How does a small antibody domain grip a surface that is greasy in one spot and charged in the next? The site here is made of helices and the loops between them. Leucine, methionine and phenylalanine offer oily contact, while arginine and glutamate carry opposite charges close by, and exposed backbone offers hydrogen bonds. A binder has to satisfy all three kinds of chemistry at once. The target is BglJ, a DNA-binding transcriptional activator, and the sequence shown may be only one of its domains. The binder is a nanobody, numbered sequentially along its chain rather than by an antibody scheme.

All structures here are modelled, and whether each change helps or hurts binding is a computed prediction that no experiment has confirmed.

Target sequence: MENRIAKGNVALIEKCVMSSIGMKSLFDAFPDCQYKLHIFPTQSAFQKAMLSTPFSVVIFSLSAMREDRRMGLAYLAELAVNFPRVRRLVIADDDAEARLIDSLSPSPLDGVLSKASSLAQFAGKALFIIEQ
Starting nanobody: QVQLQESGGGLVQAGGSLRLSCAVSGSSISDMIMGWYRQAPGKQREFVASITTNGSTDYRDSVKGRFTISRDNAKNTVYLQMNSLKPEDTAVYYCNALKASETGEKPFTSYWGQGTQVTVSS

The starting nanobody is the first working design. Each mutant is compared with the working design of the moment and replaces it only if it is predicted to bind better. Try to answer each question before reading on.

Ile33 sits in the binder's CDR1. What happens when the swap Ile33Thr trades its oily side chain for a smaller, partly polar one?

Prediction: affinity is expected to stay about the same, and the working design is kept. Ile33 rests against the target's Leu51 and Phe83. In the mutant, Thr33 gives up that oily contact, but its side chain hydrogen-bonds to the backbone of Leu51. The binder's Tyr59 also gains a hydrogen bond from its own backbone to the target's Arg85. The new polar contacts may roughly pay for the lost greasy ones.

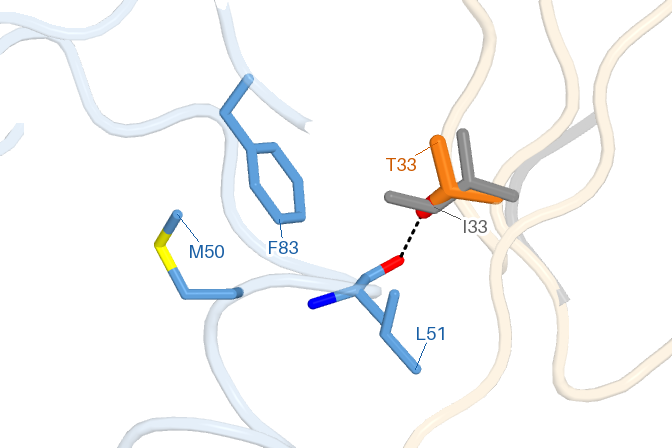
Close-up of Ile33Thr, with the old side chain in gray, the new one in orange and the target's Met50, Leu51 and Phe83 in blue. In every panel, a dashed line is a polar contact in that particular model; the text follows the consensus of the predictions, so the two can differ.

Leu98 lies in CDR3. What does the swap Leu98Phe do, putting an aromatic ring where a branched aliphatic chain was?

Prediction: affinity falls by a large margin, and the swap is dropped. Leu98 nestles against Asn82 and Phe83 of the target. For Phe98 the model finds no placement it can trust, so there are no new contacts to compare. The likely problem is size, with the ring too large for the space Leu98 fills.

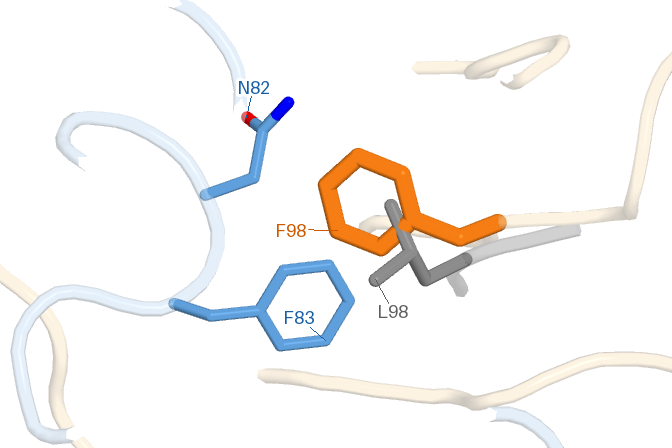
Close-up of Leu98Phe, with the target's Asn82 and Phe83.

Ser56 belongs to CDR2. How does the mutant Ser56Asp, which adds a negative charge, compare?

Prediction: binding is essentially unchanged, and the working design stays. Ser56 touches the target's Pro54, and so does Asp56. Proline has no charge to pair with the new aspartate, which may be why the swap gains nothing.

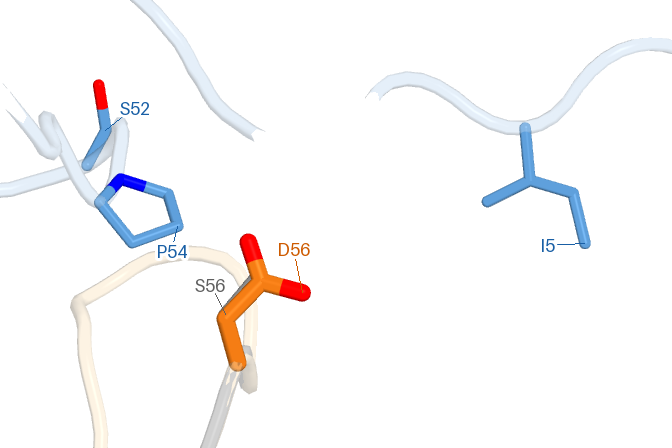
Close-up of Ser56Asp, with the target's Ile5, Ser52 and Pro54.

Phe108 is another CDR3 residue. What if Phe108Leu keeps it oily but removes the aromatic ring?

Prediction: the mutant comes out behind, so Phe108 remains. In the working design, Phe108 reaches five target residues: Gln47, Met50, Leu51, Leu79 and Phe83. The model does not place Leu108 with confidence. A smaller side chain without a ring probably fills this broad, greasy area less well.

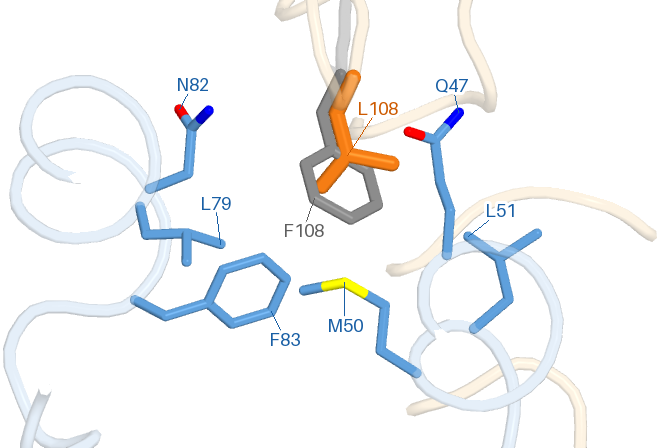
Close-up of Phe108Leu, with the target's Gln47, Met50, Leu51, Leu79, Asn82 and Phe83.

Asn54 sits in CDR2. What follows from Asn54Tyr, which replaces a small polar side chain with a large aromatic one?

Prediction: a large loss of affinity, and the swap is not kept. The side chain of Asn54 hydrogen-bonds to the backbone of the target's Ser52 and lies against that residue. Tyr54 has no reliable modelled position. A bulky, rigid ring may simply be a poor match for this spot.

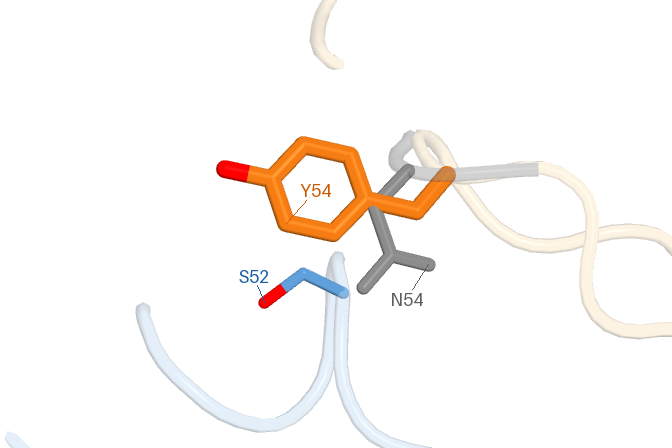
Close-up of Asn54Tyr, with the target's Ser52.

Back at CDR3, what does Phe108Ala do, cutting the side chain down to a single methyl group?

Prediction: affinity drops sharply, and the working design is unchanged. Phe108 has the same five target neighbours as before, and the model offers no dependable pose for Ala108. Alanine is too small to cover so much oily surface, which probably accounts for the loss.

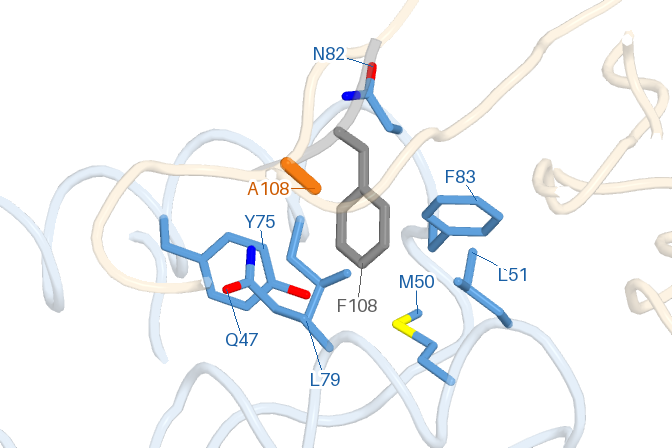
Close-up of Phe108Ala, with the target's Gln47, Met50, Leu51, Tyr75, Leu79, Asn82 and Phe83.

Tyr59 is at the edge of CDR2. How does Tyr59Gln fare, with its ring exchanged for a polar chain?

Prediction: no real change in affinity, and the swap is not carried forward. Tyr59 only grazes the target's Arg85, and Gln59 does the same. With so little contact at stake, there is probably little to win or lose.

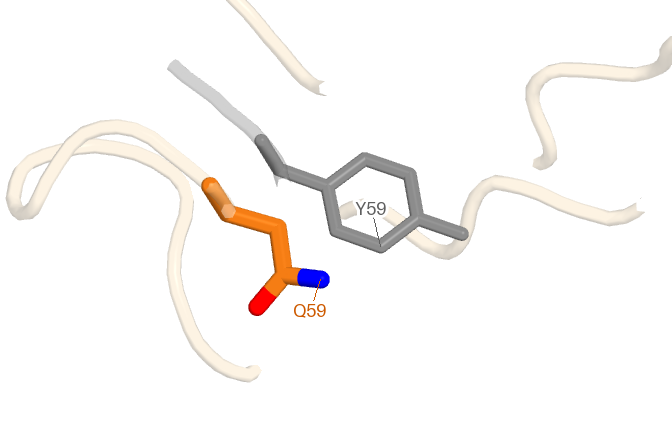
Close-up of Tyr59Gln, where no target residue is close enough to be drawn.

Two swaps now come together: Ile33Val in CDR1, which trims an oily side chain, and Asn54Gln in CDR2, which lengthens a polar one. Where does the double mutant land?

Prediction: level with the working design, which stays in place. Val33 keeps Leu51 but loses Phe83. Gln54 still lies against Ser52 but no longer hydrogen-bonds to its backbone. Elsewhere, the binder's Asp58 adds packing against the target's Arg85, and the backbone of Tyr59 hydrogen-bonds to that same arginine. These small losses and gains may cancel, though the pair cannot show what either swap does alone.

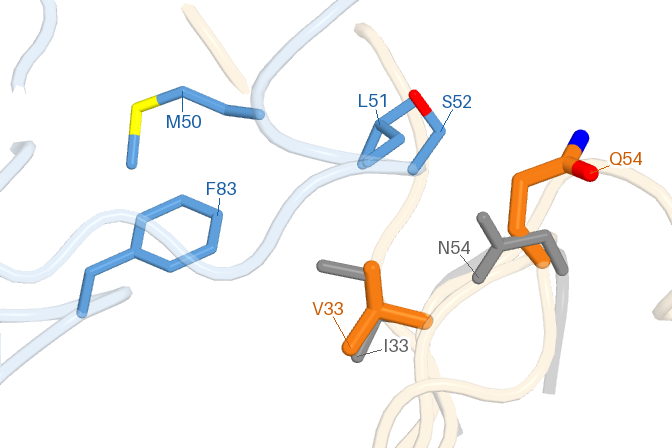
Close-up of Ile33Val and Asn54Gln, with the target's Met50, Leu51, Ser52 and Phe83.

Next, Asn54Tyr is paired with Ser110Tyr, a swap that places a second large ring in CDR3. What is the result?

Prediction: binding is far weaker, and neither swap is kept. Asn54 again loses its contacts with Ser52. Ser110 has only a glancing contact with the target's Asn82 to begin with, and neither new tyrosine is placed with confidence. Asn54Tyr alone already brings a large predicted loss, so the pair shows only that Ser110Tyr does not rescue it.

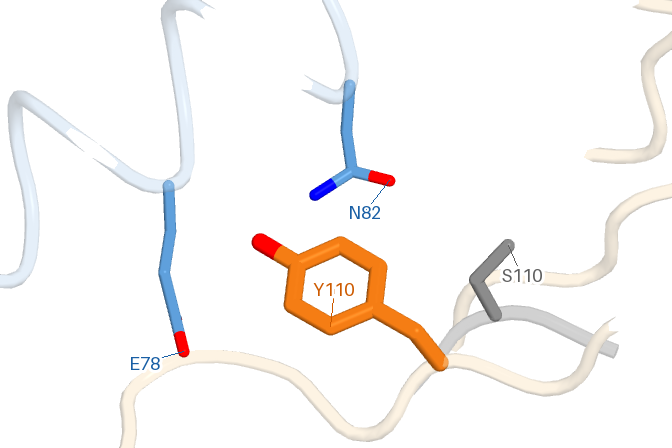
Close-up of Ser110Tyr, with the target's Glu78 and Asn82.

Another pair: Ile33Val in CDR1 and Asp58Ile in CDR2, the second replacing a negative charge with an oily chain. What happens?

Prediction: affinity barely moves, and the working design stays. Val33 keeps Leu51 and loses Phe83. Asp58 forms a salt bridge with the target's Arg85, whereas Ile58 leans on Pro54 instead. The binder's Asp61 then forms a salt bridge with Arg85, while Lys106 loses its contact with the target's Glu78. The mutant may hold level because a neighbouring aspartate takes over the charge pairing.

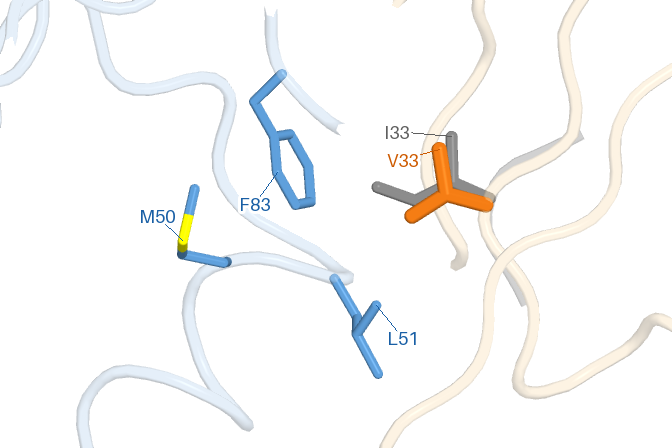
Close-up of Ile33Val, with the target's Met50, Leu51 and Phe83.

What does Leu98Ile do in CDR3, where the side chain keeps its size and oiliness but branches at a different point?

Prediction: affinity rises, and Leu98Ile is carried forward into a new working design. Ile98 touches the same two target residues as Leu98, Asn82 and Phe83. Meanwhile the binder's Pro107 loses its packing against Gln47. The listed contacts therefore do not explain the gain; a subtler difference in fit is possible but not shown.

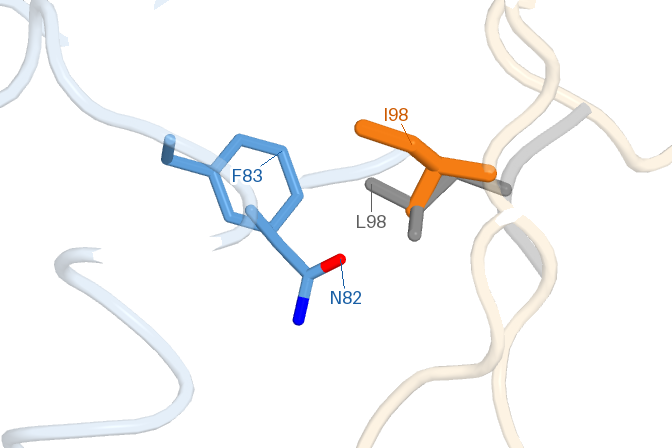
Close-up of Leu98Ile, with the target's Asn82 and Phe83.

Now Asn54Arg in CDR2, bringing a long, positively charged chain, is combined with Phe108Trp in CDR3, bringing a larger aromatic one. How does this mutant compare?

Prediction: it comes out ahead, and both swaps join the working design. Arg54 lies against Ser52, as Asn54 does. Trp108 keeps Phe108's contacts with Gln47, Met50, Leu79 and Phe83, and adds Phe46, Tyr75 and Glu78. Its side chain also hydrogen-bonds to the backbone of Gln47, and Pro107 regains its packing there. The broader aromatic surface is a plausible source of the gain, but the two swaps are not separated, so Arg54 may contribute too.

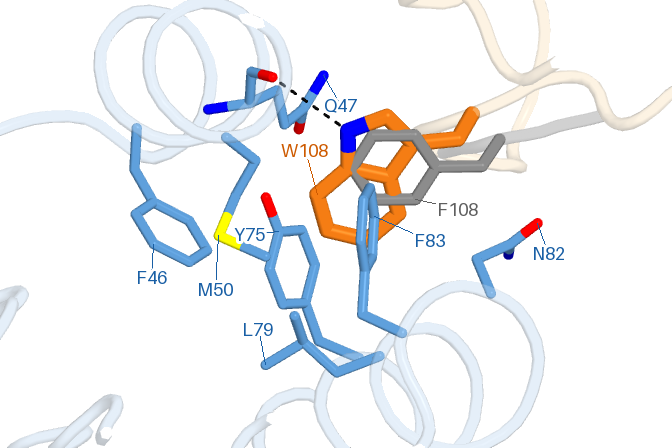
Close-up of Phe108Trp, with the target's Phe46, Gln47, Met50, Tyr75, Leu79, Asn82 and Phe83.

The next pair is Asp31Gly in CDR1, removing a charged side chain, and Thr53Lys in CDR2, adding a long charged one. What is their combined effect?

Prediction: binding is weaker, and the working design keeps Asp31 and Thr53. Residue 31 makes only marginal contact with the target's Leu51 before and after. Thr53 pairs backbone to backbone with Leu51, and its side chain also hydrogen-bonds to the Leu51 backbone. Lys53 keeps the backbone pairing and adds contact with Ser52, but loses the side-chain hydrogen bond. That loss may matter, though Asp31Gly cannot be ruled out as a cause.

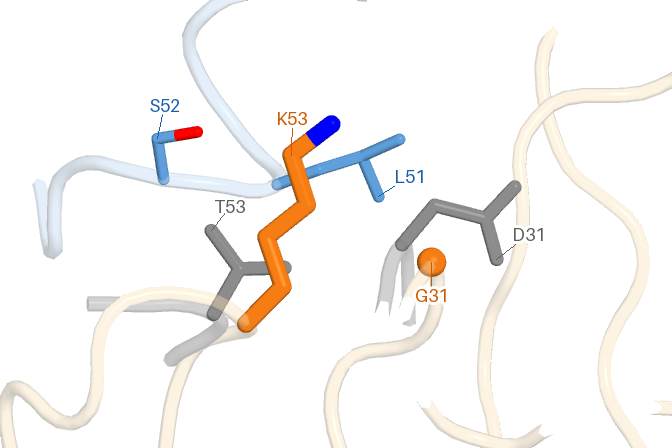
Close-up of Thr53Lys and Asp31Gly, with the target's Leu51 and Ser52.

Consider Arg54Gly together with Trp108Phe, one removing a side chain in CDR2 and the other shrinking a ring system in CDR3. What now?

Prediction: affinity falls, so Arg54 and Trp108 stay. Gly54 has no lasting contact with the target. Phe108 keeps Gln47, Met50, Leu79 and Phe83, but gives up Phe46, Tyr75, Glu78 and the hydrogen bond to the Gln47 backbone. Pro107 also loses its packing against Gln47. Reduced contact at both positions fits the fall, but how much each swap costs is unresolved.

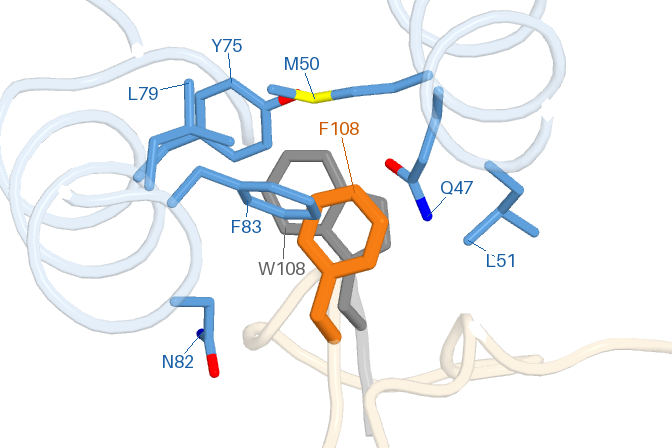
Close-up of Trp108Phe, with the target's Gln47, Met50, Leu51, Tyr75, Leu79, Asn82 and Phe83.

Finally for CDR2 and CDR3 together, what do Asp58Arg, which reverses a charge, and Ser110Gly, which removes a small polar side chain, do to the working design?

Prediction: affinity is sharply reduced, and neither swap is adopted. The binder also settles in a different pose, so contacts cannot be matched one to one. Asp58's salt bridge with the target's Arg85 is gone. Arg58 instead sits near the target's Arg88, a like charge, and forms a salt bridge with the target's Asp110. Binder residue 110 goes from brushing Asn82 to brushing Ser105 and Pro106. A positive charge is probably unwelcome beside the target's arginines, but the swaps were not tested apart.

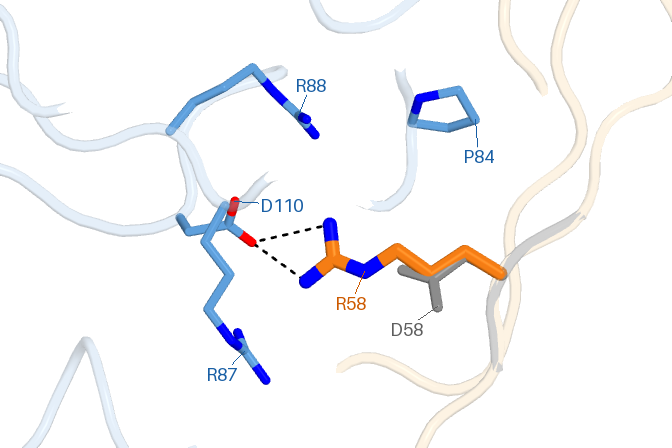
Close-up of Asp58Arg, with the old binder laid onto the new pose and the target's Pro84, Arg87, Arg88 and Asp110.

The best design overall is therefore the starting nanobody with Leu98Ile, Asn54Arg and Phe108Trp. Its predicted affinity is far higher than the start's, although its modelled interface is only moderately confident.

Final design: QVQLQESGGGLVQAGGSLRLSCAVSGSSISDMIMGWYRQAPGKQREFVASITTRGSTDYRDSVKGRFTISRDNAKNTVYLQMNSLKPEDTAVYYCNAIKASETGEKPWTSYWGQGTQVTVSS

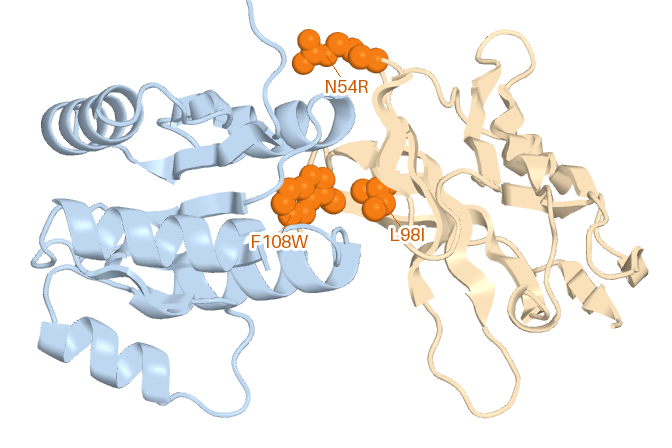
The whole final complex, with the target in pale blue, the binder in pale orange and the side chains that differ from the start as orange spheres.

What does this target want from a binder? Above all, the predictions favor a large aromatic side chain at position 108, against the greasy patch around Met50, Leu79 and Phe83. Leucine and alanine both fare worse there, and tryptophan looks better than phenylalanine, though only in mutants that also change position 54. At position 98 they favor a compact, branched aliphatic chain, isoleucine over leucine, and disfavor phenylalanine.

Position 54, beside Ser52, seems to accept flexible polar chains but not tyrosine; arginine's own benefit is unproven. Thr53, with its hydrogen bonds to Leu51, looks worth keeping, with the doubt that lysine was tried only alongside Asp31Gly. Near Arg85, the predictions favor a negative charge, from Asp58 or perhaps a neighbouring aspartate, and warn against arginine at 58, again from a paired test. Positions 33, 56 and 59 tolerate the modest swaps tried, so they offer freedom more than gain. Thr52, Lys106 and Pro107 also touch the target, but no swap tests them directly.